Changes to a minibinder against a DUF952 domain-containing protein

The target is a DUF952 domain-containing protein from Bacillota.

Target sequence: MILHCIKKIDWEDRKNKTSWGEEELAKDGFIHCSTIELFWRVTKFFEEVEDELVILCIDEDQLDSEVVYEDTENTGKLFPHVYGLINNDAVVDVLPYLRDEEGQYIKNKEFIEFEDE

Starting binder sequence: QNLTDDEIETTYEVMRLILRAYRRNRPRFNAARMRRQLLEAGVGPGALIDQHLAFIQRDPRAFLAQFLQMRSRFKAVEARRAARNGGGRRRRQ

Every structure and every effect on binding described here is predicted by computation, not measured.

1. R16I, in the binder's first helix, makes a far poorer predicted binder than the starting design. Arg16 lies against the target's Asp61 and forms a salt bridge with it. Isoleucine is shorter and uncharged, and the loss of that pairing may be why no reliable complex is predicted.

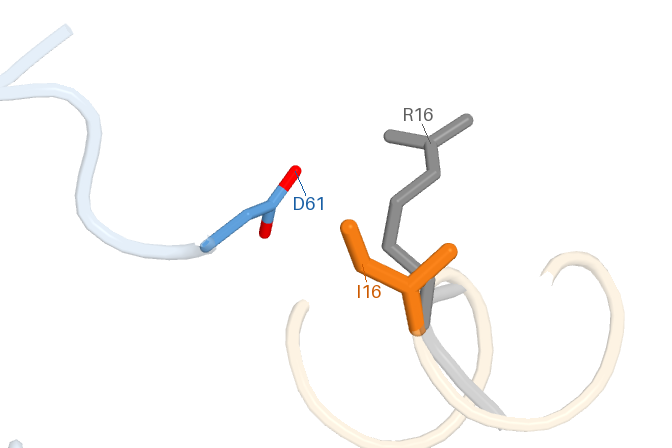
R16I laid onto the earlier pose beside target Asp61, with the old side chain in gray, the new one in orange and the target in blue. Only one of the repeated predictions is pictured each time, with dashes for its possible hydrogen bonds; only those that persist from model to model count as bonds in the text.

2. With R23I, the design ranks far lower. Arg23, also in helix 1, forms a salt bridge with the target's Glu60, hydrogen-bonds to its backbone and rests against Val67 and Tyr69, while its own backbone bonds to that of Tyr69. Isoleucine offers a nonpolar surface but neither the reach nor the charge, which probably explains why the binder has no clear placement.

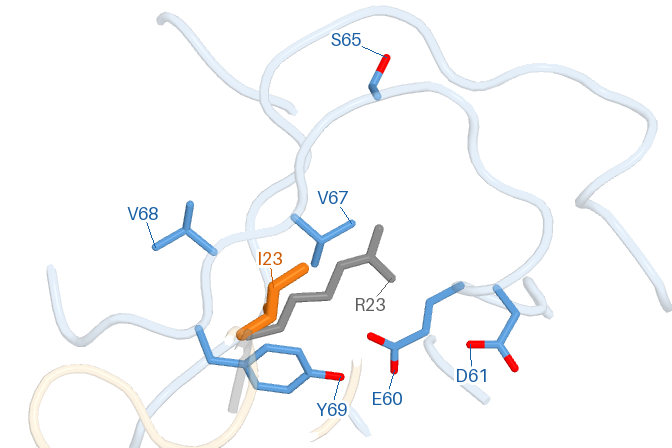
R23I overlaid on the earlier pose, near target Glu60, Val67 and Tyr69.

3. R33A is predicted to be harmless, leaving the rank about the same. Neither arginine nor alanine at this helix 2 position keeps in touch with the target, so the charge appears dispensable. The starting design remains the best design so far.

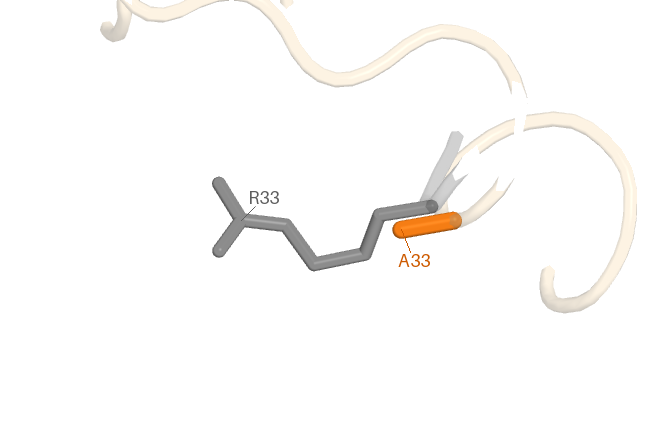
R33A, with no target residue near enough to be drawn.

4. Together, R20P, R23Y, R24G and F67V are predicted to be highly damaging, and the binding geometry becomes uncertain. The binder gives up the salt bridges from Arg20 to target Asp61 and from Arg23 and Arg24 to target Glu60; its Phe67, in helix 4, only grazes Asp61 to begin with. Proline and glycine may also destabilize helix 1, but the effects cannot be separated.

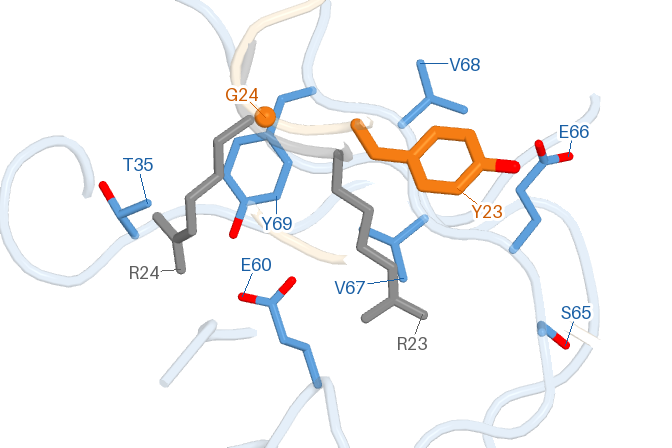
R23Y and R24G overlaid on the earlier pose, near target Glu60, Val67 and Tyr69.

5. The design carrying F74Y ranks about level with the best design so far. The change adds a hydroxyl to a ring in helix 4, but neither ring makes a lasting contact with the target. It is not carried forward.

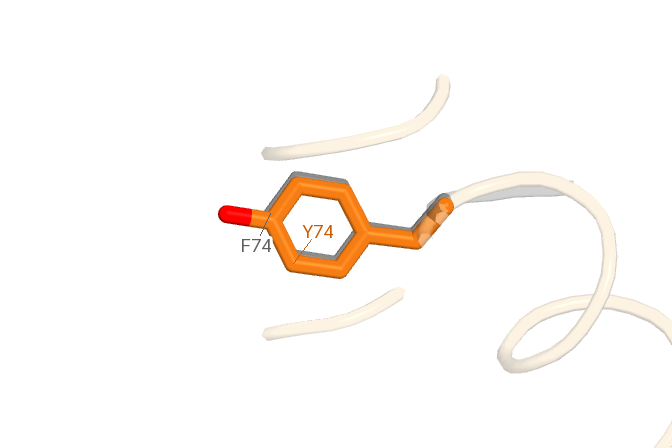
F74Y, with no target residue close enough to show.

6. L68K and K75R, both in helix 4, give a better predicted binder. Where Leu68 simply rests against the target's Asp64, Lys68 also hydrogen-bonds to its backbone. Arg75 keeps the hydrogen bond that lysine makes to target Gln62, while the binder's Leu64 loses contact with target Glu66. The added bond and a positive charge near an acidic loop are plausible benefits, though neither change is tested alone. Both are carried forward.

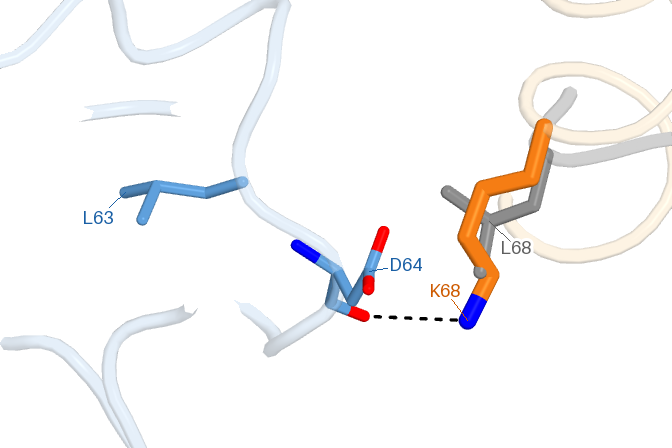
L68K beside target Leu63 and Asp64.

7. Combining R23V with R71L yields a design that greatly underperforms in silico. In helix 4, Arg71 hydrogen-bonds to the target backbone at Asp61, Gln62 and Leu63, lies against Gln62 and forms a salt bridge with Asp64. Leucine can supply none of these polar bonds, and valine cannot replace Arg23 in pairing with target Glu60. Either loss could account for the absence of a convincing complex.

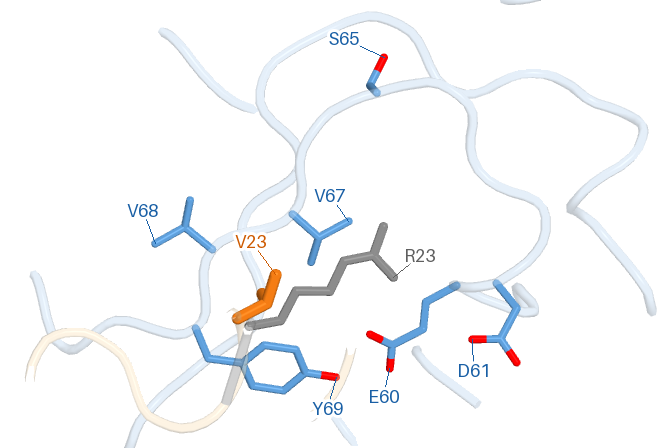
R23V overlaid on the earlier pose, near target Glu60, Val67 and Tyr69.

8. The pair K68Y and R71D ranks far below the best design so far, with no dependable position on the target. Both replaced residues are positive and contact the target's Asp64. Aspartate at binder position 71 would face that carboxylate with a like charge and have no hydrogen to donate to the nearby backbone oxygens, although the tyrosine may contribute too.

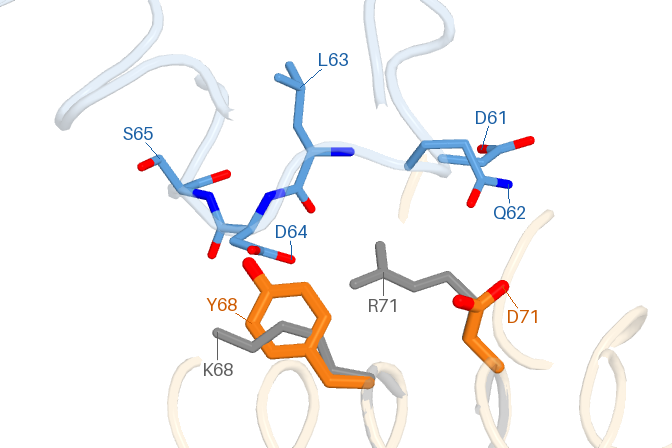
K68Y and R71D overlaid on the earlier pose, along target Asp61 to Ser65.

9. R26L with F67K is predicted to be very harmful. Arg26, in a binder loop, forms a salt bridge with the target's Glu66 and touches Val68. Leucine cannot keep that bridge, and lysine replaces a ring that scarcely meets the target but might support the binder's own fold. The complex becomes poorly defined, and which change is responsible is unclear.

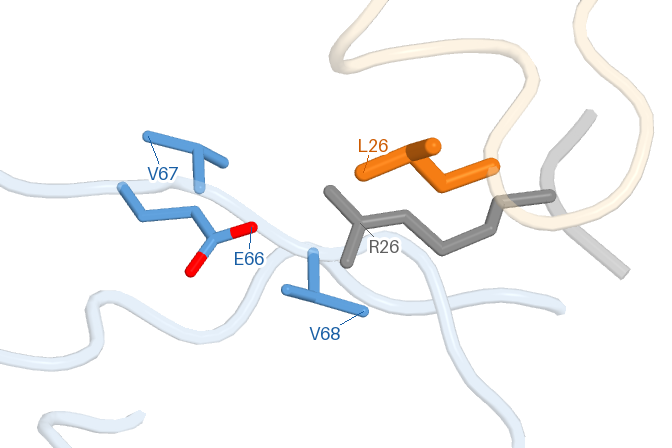
R26L beside target Glu66, Val67 and Val68.

10. R16Y sends the design far down the ranking. Tyrosine is large and can donate a hydrogen bond, yet the binder finds no settled placement. As with isoleucine, the likely deficit is the salt bridge to target Asp61, for which bulk seems no substitute.

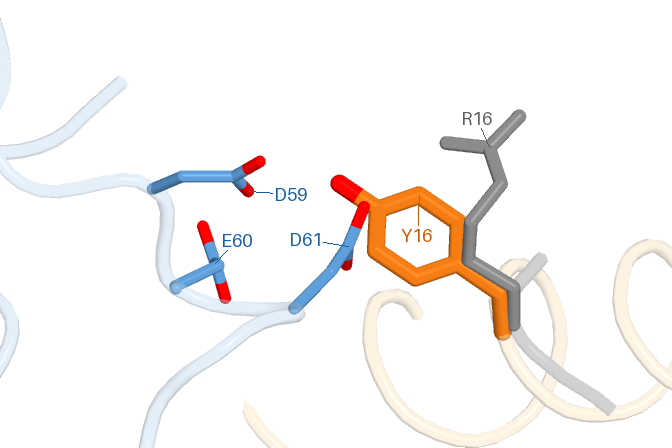
R16Y overlaid on the earlier pose, near target Asp59, Glu60 and Asp61.

11. The single change R71S produces a much poorer predicted binder, whose position on the target is uncertain. Serine is neutral and presumably too short to span the target backbone from Asp61 to Leu63 as arginine does, and it cannot form the salt bridge with Asp64. Replacing Arg71 is thus enough by itself to disrupt the modelled interface.

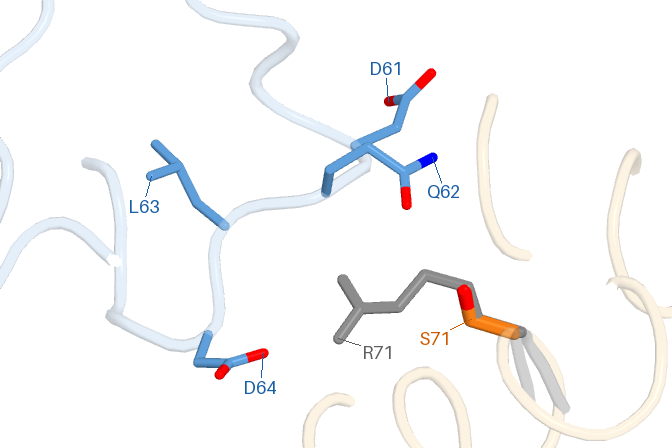
R71S overlaid on the earlier pose, along target Asp61 to Asp64.

12. A design with R16H, R20T, K68Y and R71Q underperforms severely in silico and gives no trustworthy complex. Arg16 and Arg20 pair with the target's Asp61, while Lys68 and Arg71 engage its Asp64. All the replacements can form hydrogen bonds but carry little or no charge, suggesting that polarity alone is insufficient for this group of positions.

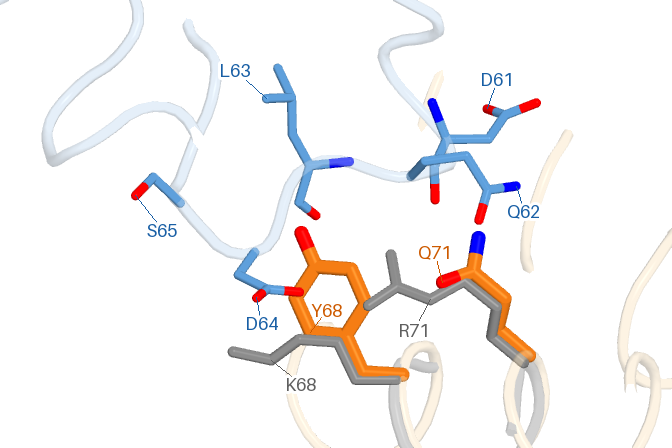
R71Q and K68Y overlaid on the earlier pose, along target Asp61 to Ser65.

13. R24E is predicted to be strongly damaging. In helix 1, Arg24 forms a salt bridge with the target's Glu60 and both leans on and hydrogen-bonds to Tyr69. Glutamate reverses the charge, probably turning attraction to Glu60 into repulsion, and the binder can no longer be placed reliably.

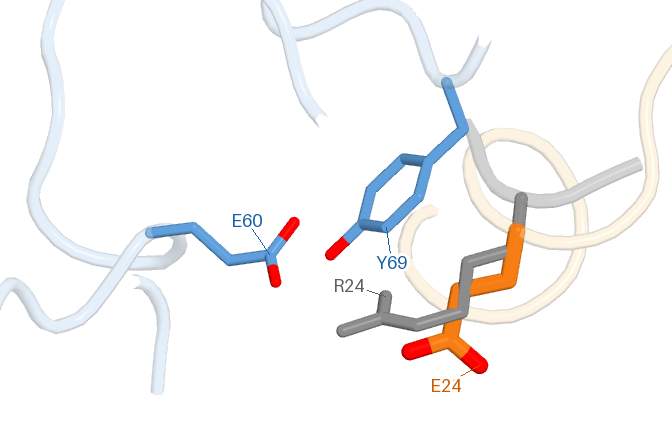
R24E beside target Glu60 and Tyr69.

14. With K68I, the design outperforms the best design so far in silico. Ile68 stays against the target's Asp64 but gives up the hydrogen bond to its backbone, and the binder's Leu64 gains contact with target Ser65. That bond is evidently not essential here. A closer fit along the loop may compensate, though the contacts do not fully explain the gain. Ile68 is carried forward.

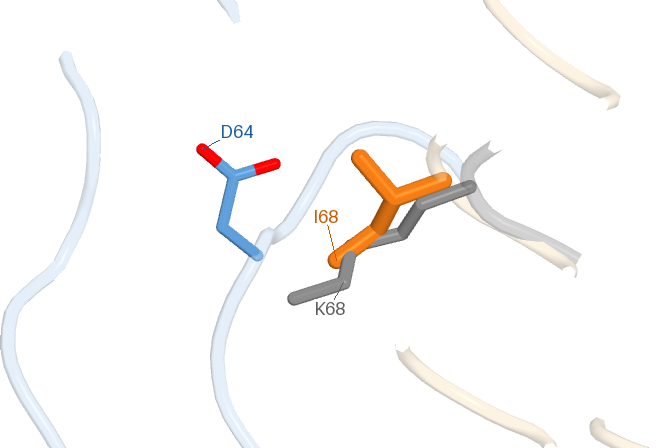
K68I beside target Asp64.

15. N25Q, R33A, L64F and I68K are together predicted to be advantageous. In helix 4, Phe64 covers the target's Asp64 as well as Ser65 and Glu66, which leucine already reaches, and Lys68 restores the hydrogen bond to the Asp64 backbone. Binder positions 25 and 33 make no persistent contact before or after. Elsewhere, Arg20 gains a salt bridge with target Asp59 and Phe67 settles against target Asp61, while Arg23 loses its hydrogen bonds to the target backbone at Glu60 and Tyr69. The broad aromatic ring may seat the helix better on the loop, but no change can be credited individually. All four are carried forward.

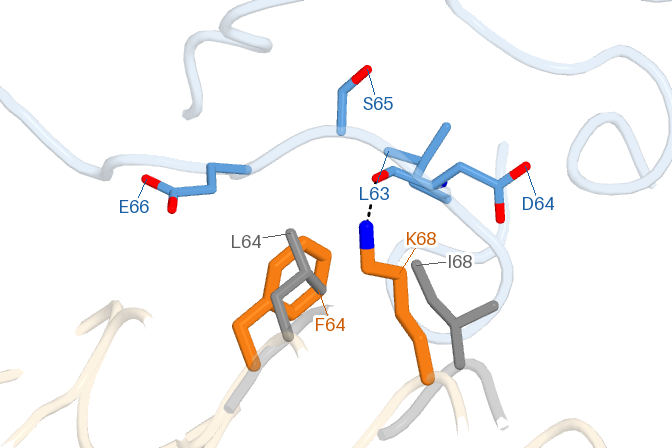
L64F and I68K along target Leu63 to Glu66.

16. R16Y, made in this new background, ranks far lower. Once more the salt bridge from Arg16 to target Asp61 is removed and no clear binding arrangement emerges. The contacts gained in design 15 apparently cannot make up for it.

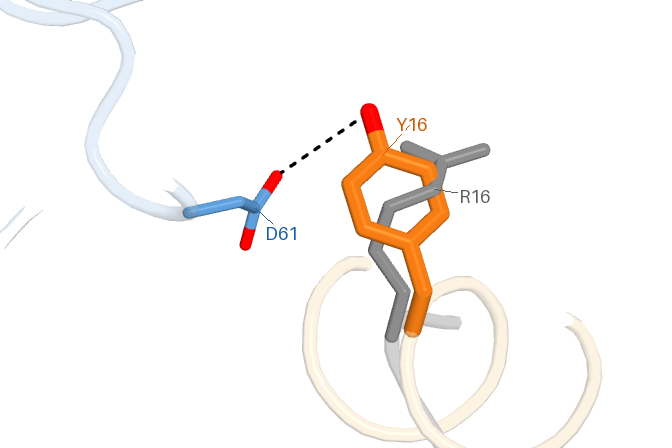
R16Y beside target Asp61.

17. The changes R16L, R23Y, R24H and F64Y make a far poorer predicted binder, with an ill-defined complex. Helix 1 loses arginines that pair with target Asp61 and Glu60, while the ring at binder position 64 gains a hydroxyl. Replacing any of these arginines alone is very harmful in earlier predictions, so the result says little about Tyr64.

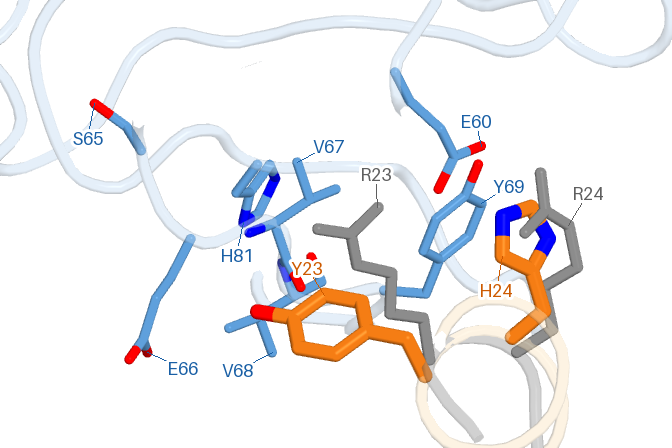
R23Y and R24H overlaid on the earlier pose, near target Glu60, Val67 and Tyr69.

18. R26G, F64R, K68I and F74M are jointly predicted to be very harmful, although the binder still has a defined place on the target. Arg64 hydrogen-bonds to the backbone of target Asp64 and touches Glu66, but lacks the ring's packing against Asp64 and Ser65. Ile68 no longer holds contact with the target, Arg23 loses its salt bridge to target Glu60, and Phe67 comes away from target Asp61. Arg26 by now only brushes target Val68, and Gly26 and both residues at binder position 74 make no stable contact. Since isoleucine at 68 is favorable in design 14, the cause probably lies in the other changes or their combination.

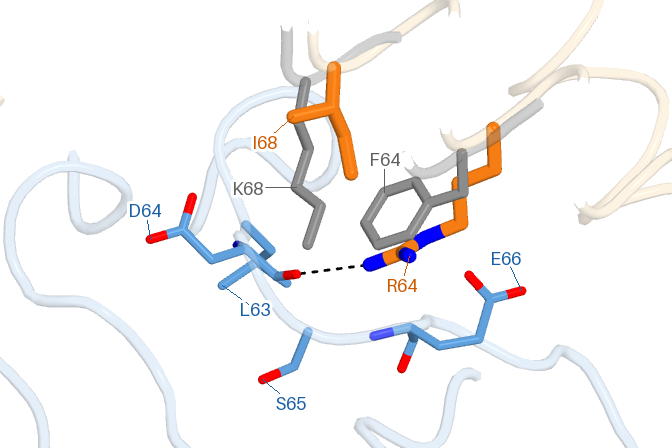
F64R and K68I along target Leu63 to Glu66.

Design 15 is the best overall. It ranks far above the start, has a confidently predicted interface, and carries N25Q, R33A, L64F, L68K and K75R.

Final binder sequence: QNLTDDEIETTYEVMRLILRAYRRQRPRFNAAAMRRQLLEAGVGPGALIDQHLAFIQRDPRAFFAQFKQMRSRFRAVEARRAARNGGGRRRRQ

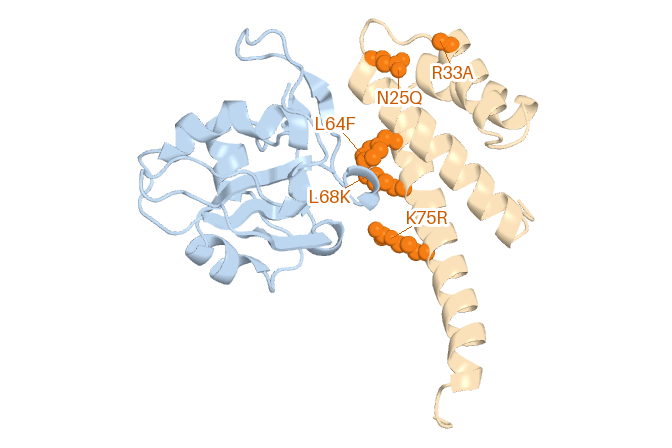
The whole final complex, with the target in pale blue, the binder in pale orange and the side chains that differ from the start as orange spheres.

The predictions favor a binder that meets the target's acidic stretch from Asp59 to Tyr69 with long, positive side chains. On helix 1, this means Arg16 at target Asp61, Arg20 at Asp59 and Asp61, and Arg23 and Arg24 at Glu60 and Tyr69. On helix 4, it means Arg71, which joins backbone hydrogen bonds to a salt bridge with target Asp64. Single changes support arginine at binder positions 16, 23, 24 and 71, whereas Arg20 is changed only in combinations.

Other helix 4 positions leave room for adjustment. The favored combination lays Phe64 along the target loop from Asp64 to Glu66, Phe67 against Asp61 and Arg75 beside Gln62, and binder position 68 accepts lysine or isoleucine depending on context. Changes away from the interface, at 33 and 74, make little predicted difference alone. The predictions argue against neutral or acidic replacements for the central arginines, and against assuming that any added positive charge will help, since the design with arginine in place of Phe64, among other changes, ranks far lower.